# A minibinder for a plant GDSL esterase/lipase

The starting design is a 65-residue minibinder that pairs its first strand with a strand of its target, a rosid GDSL esterase/lipase, and rests a helix against a hydrophobic target helix.

Target: MGARKFGIMSVPLIGCCPFARVDQKHGICSEKLNDFARTFYGMIEALLQRLSSELKGMKYSLGNAYDMSMKIIENPRDSGFENVKRACCGNGMLNGEYPCVKFAGPQLCSNRRKYLFWDLYHPSSAAMKLAARTLYSGDTTFVKPMNFSQLLRSDV

Starting design: MLIIRFPDDGGPPVPLNNDARVTLDDGKLTLTPNPDAPADRHFTDTDLDDLRRLLADADERDRRA

The predicted pose of the binder on its target:
Amino acid sequence: MGARKFGIMSVPLIGCCPFARVDQKHGICSEKLNDFARTFYGMIEALLQRLSSELKGMKYSLGNAYDMSMKIIENPRDSGFENVKRACCGNGMLNGEYPCVKFAGPQLCSNRRKYLFWDLYHPSSAAMKLAARTLYSGDTTFVKPMNFSQLLRSDV
Amino acid sequence: MLIIRFPDDGGPPVPLNNDARVTLDDGKLTLTPNPDAPADRHFTDTDLDDLRRLLADADERDRRA
């Protein structure tokens, strides 16, 4: 009774979005931005552990978007993706140099369901659907100490 | 980053930051990127202090309600 329940998803591999790759030699991920994302996850986890111990009835579920996105990028087909570097909609290098703006004549991929990124920085609907499933019903590989469905059912 | 509060009364989830819209319907969680988020600034400053403030503000409102 009186539980305060928070669901959190951390920052993903932001250095691997198409726009971040544009500034990198050979279109590789920005290690600087990915180092930030990794460090920030650790800080979020430590903060939530401390707040949970200090705030009566506070419970949380933390999704590790850094590790979730790393799994996808390392083995895209296992997650249903064929392209993890290019944007589905945009222009320029990796279709992620310029945003997907209707009046600018953007290039559109043929199957957005197979693309991790919709545009230069935004995840596709398929990526968000996968993230939602993982947050709601995933195991402790990516969501700790419990998933969102377990959090919602917790009264103790 | 997504920060969501789940109300004690079982009401709909409440996003505490502006990164995505959140719905939960019959056990199906849906996340939709917020189209109003500033695209040219990808990251609002959601560092540790901002997270602490957002959680503290939500907790204070809960106590007052």

Binder Phe6 packs against target Phe148, Leu151 and Leu152, while the binder's other strands cover target Met128, Ala132 and Tyr136. All structures and outcomes here are computed predictions, untested by experiment. Each variant alters the current lead, initially this design.

## Phenylalanine 6 to isoleucine, leucine 48 to glutamate, arginine 52 to glutamate

Are these changes neutral for binding? No, they are predicted to be very detrimental. Ile6 keeps the strand pairing but loses target Phe6, the glutamates abandon target Met43 and Leu47, and the binder shifts. Charge at 48 probably suits this hydrophobic surface poorly.

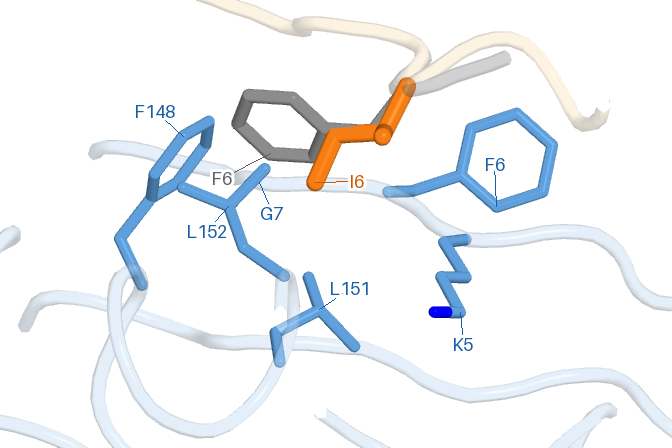
Phenylalanine 6 (gray) to isoleucine (orange), with target Phe6 and Phe148 (blue). Here and below, any dashes link polar atoms that lie close in one sampled model; a bond that most other predictions lack is treated as absent in the text.

## Phenylalanine 6 to methionine, leucine 24 to glutamine

Does this pair affect binding at all? Yes, it greatly weakens predicted binding. Phe6 and Leu24 normally meet target Phe148 and Tyr136, respectively. The variant cannot be placed reliably, so no new contacts explain the loss.

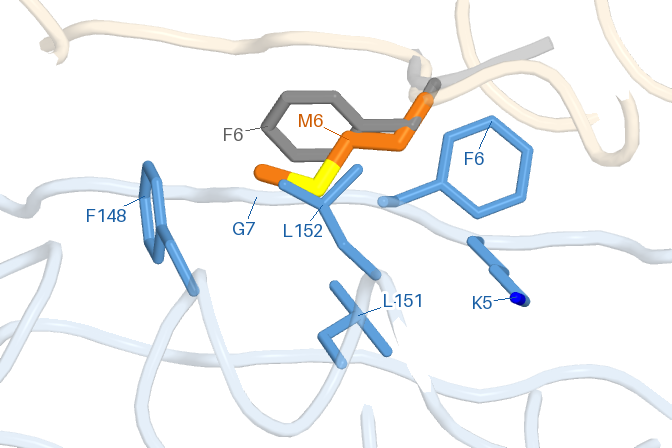
Phenylalanine 6 to methionine, with target Phe6 and Phe148.

## Alanine 39 to phenylalanine, aspartate 59 to tryptophan

Do these changes reduce affinity? No, they raise predicted affinity, making this the current lead. Phe39 extends beyond target Tyr121 to Cys17 and Phe19. Trp59 trades a salt bridge with target Arg4 for a backbone hydrogen bond and added packing against target Phe6 and Leu55. Either ring may help by burying hydrophobic surface.

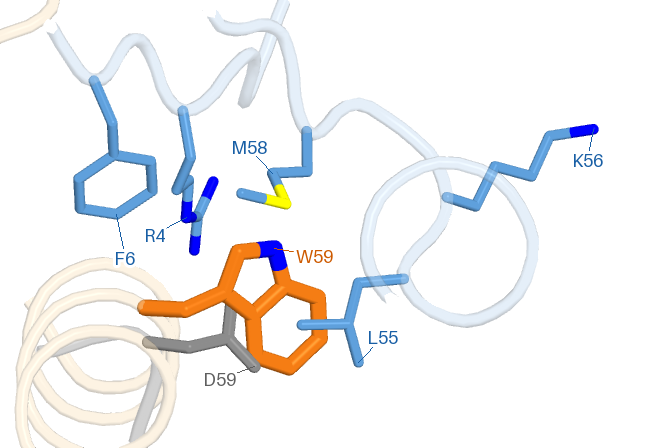
Aspartate 59 to tryptophan, with target Arg4, Phe6 and Leu55.

## Phenylalanine 6 to leucine, leucine 51 to phenylalanine

Would this variant outcompete the current lead? No, it is expected to lose. Phe51 adds target Ile8 and Leu48, but Leu6 loses target Phe6 and Phe148, suggesting that position 6 prefers a ring.

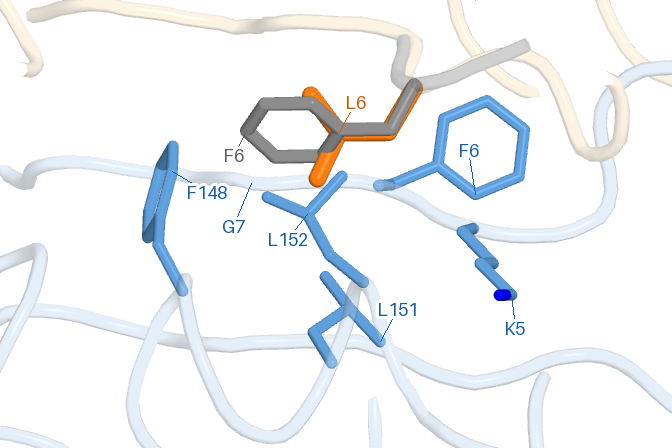
Phenylalanine 6 to leucine, with target Phe6 and Phe148.

## Aspartate 40 to proline, leucine 55 to isoleucine

What's the binding verdict? Favorable: predicted binding strengthens, and both changes carry forward. Pro40 packs against target Ile14, which aspartate only grazes, while Ile55 retains target Phe6 and Leu51. Proline may also steady the loop.

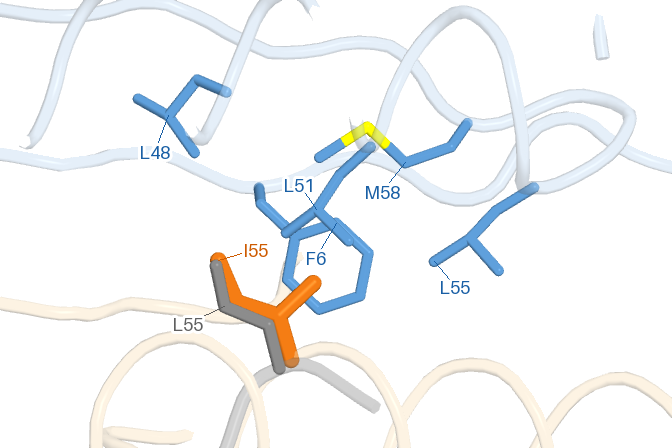
Leucine 55 to isoleucine, with target Phe6 and Leu51.

## Isoleucine 4 to histidine, alanine 56 to tryptophan

Is this pair neutral? No, it is modelled as detrimental. Trp56 gains packing against target Leu55, but His4 keeps only the backbone hydrogen bond to target Gly7. A polar ring may fit there less snugly than isoleucine.

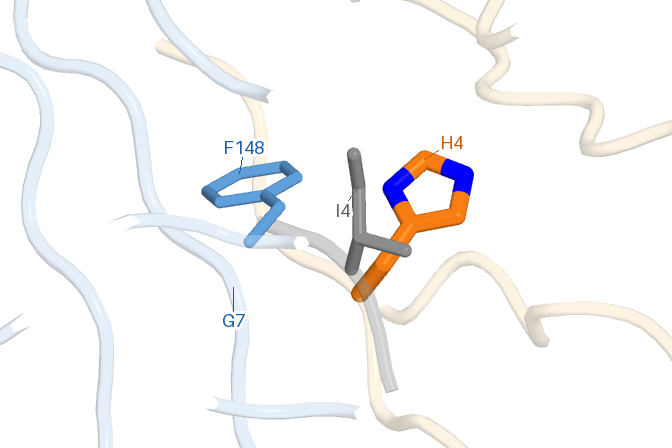
Isoleucine 4 to histidine, with target Gly7 and Phe148.

## Leucine 31 to tyrosine, proline 33 to histidine, arginine 63 to asparagine

Do these changes do anything to binding? Not really, in the prediction, so the current lead stays. Tyr31 adds target Met9, His33 swaps target Met128 for His122, and Asn63 hydrogen-bonds to target Ala3 and Arg4. Losing binder Ala37's hydrogen bond to target His122 may offset these gains.

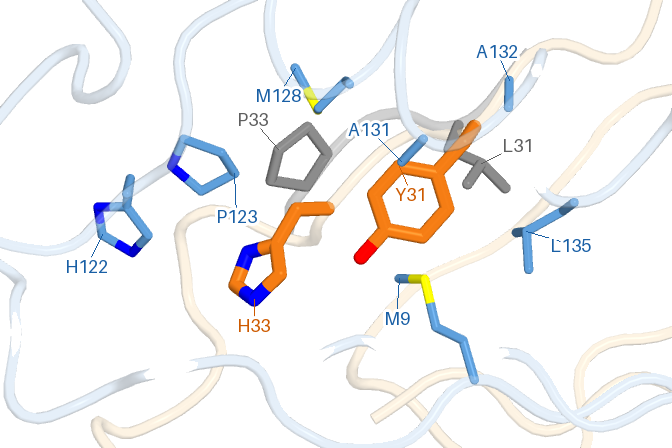
Leucine 31 to tyrosine and proline 33 to histidine, with target Met9, His122 and Met128.

## Leucine 2 to isoleucine, phenylalanine 43 to leucine, threonine 44 to tyrosine

Does this trio lower affinity? No, computed affinity is similar, and the current lead stands. Ile2 retains target Met9, Leu43 exchanges target Ile14 for Ala37, and Tyr44 merely brushes target Phe40. Hydrophobic coverage seems largely preserved.

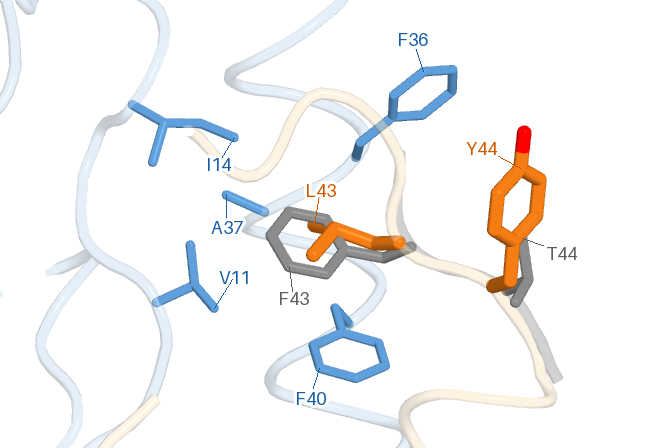
Phenylalanine 43 to leucine and threonine 44 to tyrosine, with target Val11, Phe36 and Phe40.

## Leucine 29 to phenylalanine, arginine 52 to leucine

Would this variant beat the current lead? No, it is predicted to lose. Phe29 reaches nothing beyond target Ala132, Tyr136 and Phe148, while Leu52 adds target Leu51. Binder Ile4 and Phe6 lose some packing, possibly through crowding by the new ring.

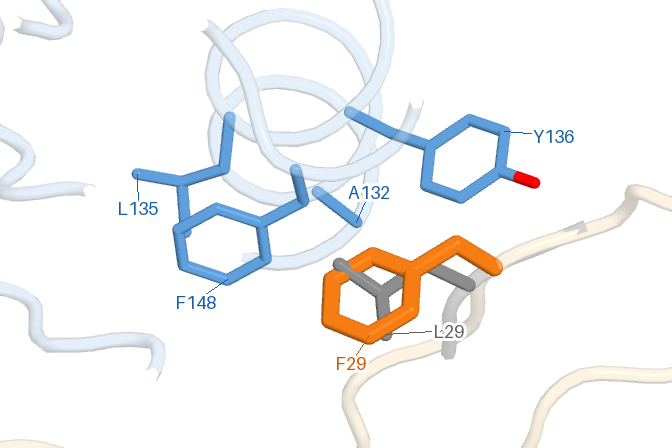
Leucine 29 to phenylalanine, with target Ala132, Tyr136 and Phe148.

## Asparagine 34 to histidine, tryptophan 59 to isoleucine

What's the verdict on this pair? Unfavorable: weaker predicted binding. Position 34 remains peripheral. Ile59 finds target Phe6 and Met58 but loses target Arg4 and Lys56. Unlike tryptophan, its side chain cannot hydrogen-bond to the Lys56 backbone, a likely cost.

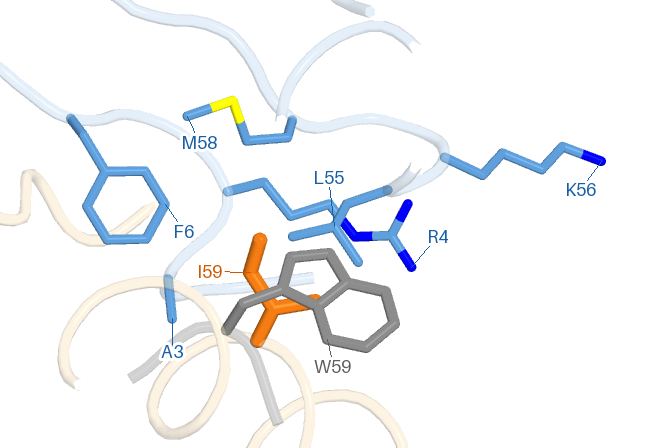
Tryptophan 59 to isoleucine, with target Arg4, Leu55 and Lys56.

## Phenylalanine 39 to leucine, alanine 56 to isoleucine, tryptophan 59 to aspartate

Is this combination neutral? No, it is predicted to hurt binding. Leu39 keeps only target Tyr121, and Asp59 regains the salt bridge to target Arg4 but loses target Leu55 and Lys56. Removing the rings apparently outweighs Ile56's new contact with target Leu51.

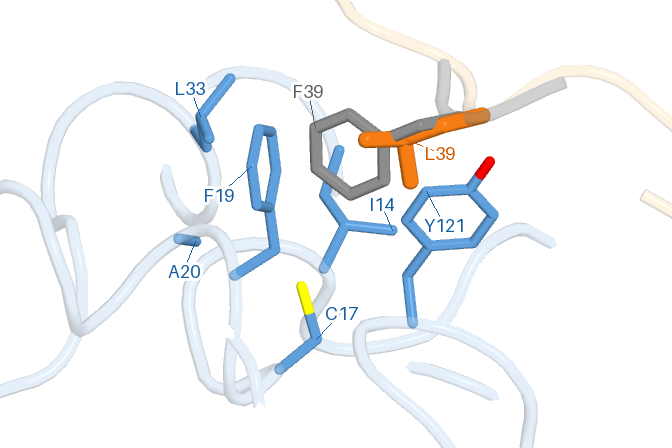
Phenylalanine 39 to leucine, with target Cys17, Phe19 and Tyr121.

## Arginine 5 to alanine, alanine 56 to isoleucine, aspartate 62 to alanine

Does this trio affect binding at all? Yes, it strengthens predicted binding, and the variant becomes the current lead. Ala5 adds target Met1, Ile56 reaches target Leu51, and Ala62 adds target Gly2 and Ala3. Smaller side chains may let the target's N-terminus settle closer, where binder Asp8 gains hydrogen bonds.

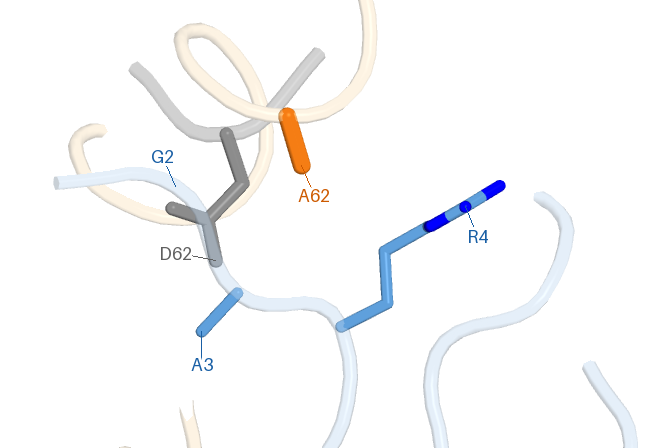
Aspartate 62 to alanine, with target Gly2, Ala3 and Arg4.

## Alanine 5 to leucine, leucine 29 to methionine

Do these changes reduce affinity? Yes, modelled affinity falls. Leu5 exchanges target Met1 for Ala3, and Met29 adds target Leu135. Binder Ile4 and Phe6 lose packing, suggesting that added length disturbs the paired strand.

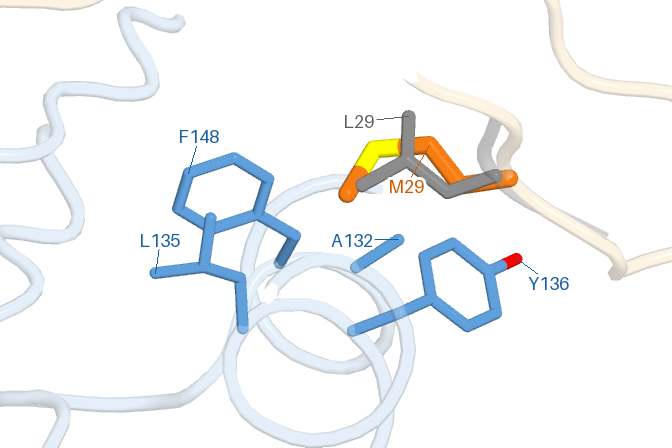
Leucine 29 to methionine, with target Leu135, Tyr136 and Phe148.

## Isoleucine 4 to threonine, leucine 31 to glycine, alanine 58 to arginine

Would this variant outcompete the current lead? No, it is expected to fall behind. Arg58 adds a hydrogen bond to target Met1, but Thr4 loses packing against target Gly7 and Phe148, and Gly31 scarcely reaches target Met128 and Ala132. Lost hydrophobic contact probably dominates.

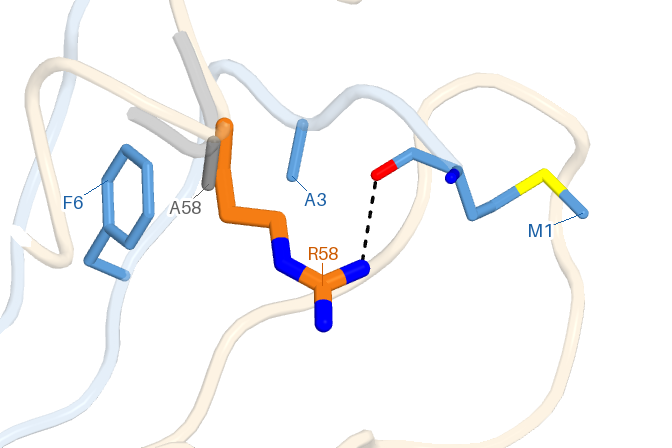
Alanine 58 to arginine, with target Met1, Ala3 and Phe6.

## Leucine 24 to alanine, proline 35 to aspartate

What's the binding verdict here? Unfavorable: much weaker predicted binding. Ala24 no longer holds target Tyr136. Position 35 stays marginal, yet binder Phe39, Pro40 and Phe43 shed contacts, perhaps because the loop loosens without Pro35.

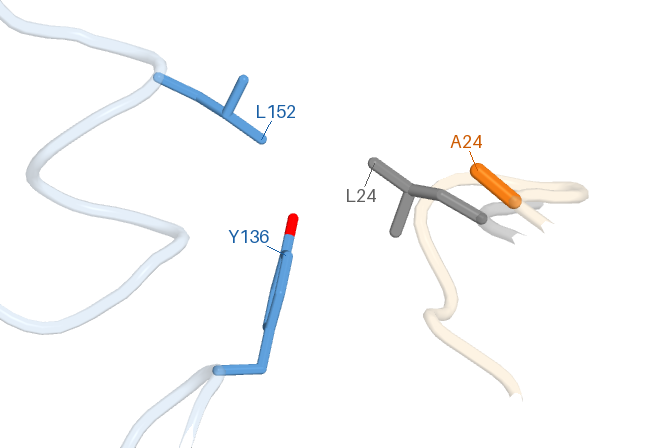
Leucine 24 to alanine, with target Tyr136 and Leu152.

## Leucine 2 to tyrosine, alanine 58 to valine

Are these changes neutral? Yes, they are predicted to be, so neither is kept. Tyr2 adds target Met128, and Val58 adds target Met1 and Gly2. Hydrogen bonds lost by binder Ala37 and Trp59 may cancel the benefit.

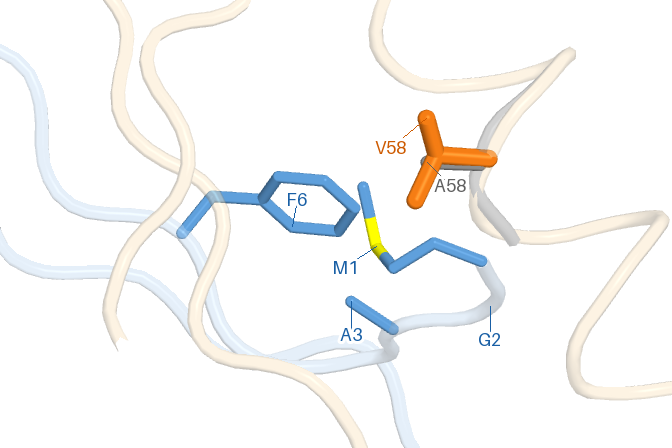
Alanine 58 to valine, with target Met1, Gly2 and Ala3.

## Alanine 37 to serine, arginine 52 to glutamate

Does this pair do anything to binding? Not really: predicted binding is similar, and the current lead remains. Ser37 keeps the backbone hydrogen bond to target His122. Glu52 replaces a like-charge pairing with a salt bridge to target Arg50, perhaps gaining little because water competes for both charges.

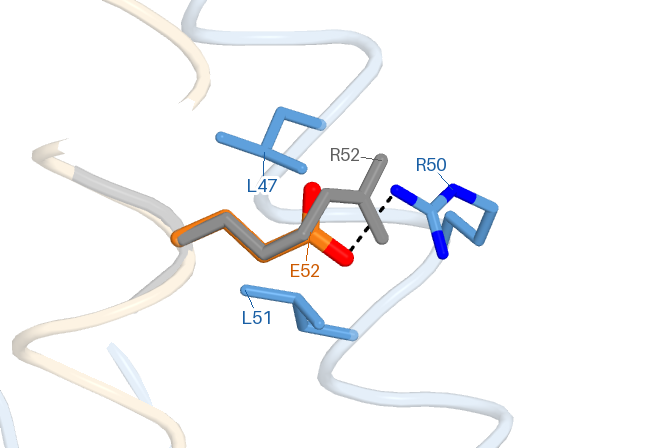
Arginine 52 to glutamate, with target Leu47, Arg50 and Leu51.

## Isoleucine 4 to valine, tryptophan 59 to glutamate

Do these changes lower affinity? Yes, computed affinity drops. The shorter Val4 loses packing against target Gly7 and Phe148, and Glu59 loses target Arg4 and Lys56. Backbone pairing survives at both positions, which points to side-chain fit.

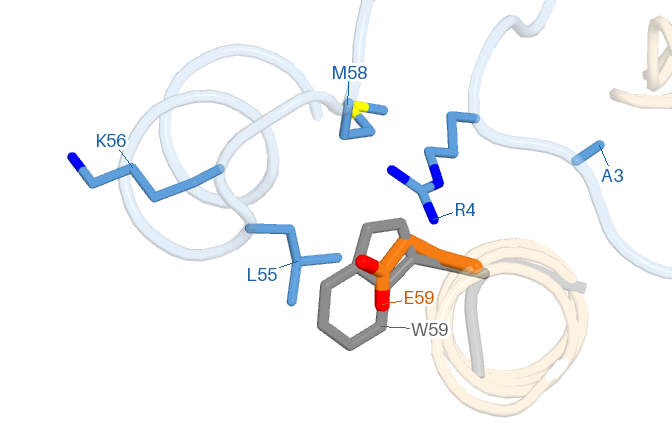
Tryptophan 59 to glutamate, with target Arg4, Leu55 and Lys56.

## What this target wants

The best design combines arginine 5 to alanine, alanine 39 to phenylalanine, aspartate 40 to proline, leucine 55 to isoleucine, alanine 56 to isoleucine, aspartate 59 to tryptophan and aspartate 62 to alanine. Its interface is confidently modelled, and it is predicted to bind far better than the start.

Final design: MLIIAFPDDGGPPVPLNNDARVTLDDGKLTLTPNPDAPFPRHFTDTDLDDLRRLIIDAWERARRA

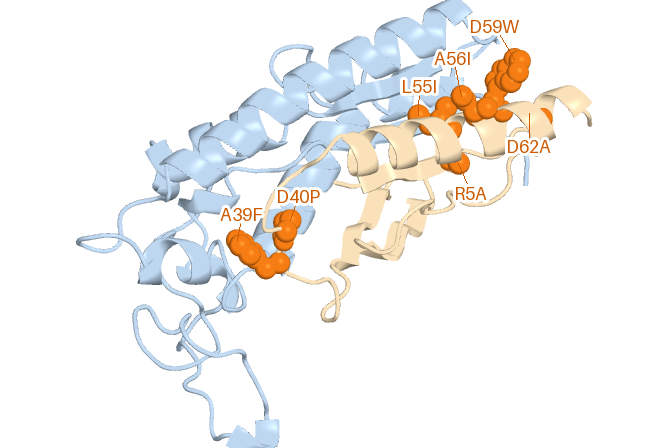
The final complex, with the target pale blue, the binder pale orange and changed side chains as orange spheres.

Because changes come in groups, individual preferences are inferences. The predictions favor a paired binder strand carrying Ile4 and aromatic Phe6, with leucines at 24, 29 and 31 covering the target surface around Ala132 and Tyr136. They favor binder Phe39 beside target Phe19, Pro40 against target Ile14, and Trp59 reaching the target's Lys56 backbone. The binder helix does best with hydrophobic residues at 48, 51, 55 and 56, and small residues at binder positions 5 and 62 suit the target's N-terminus.

The predictions argue against replacing the binder's aromatics at 6, 39 and 59, trimming 4, 24 or 31, enlarging 29, or placing polar groups at 4, 24 or 48. Extra contacts or a new salt bridge do not by themselves ensure stronger predicted binding.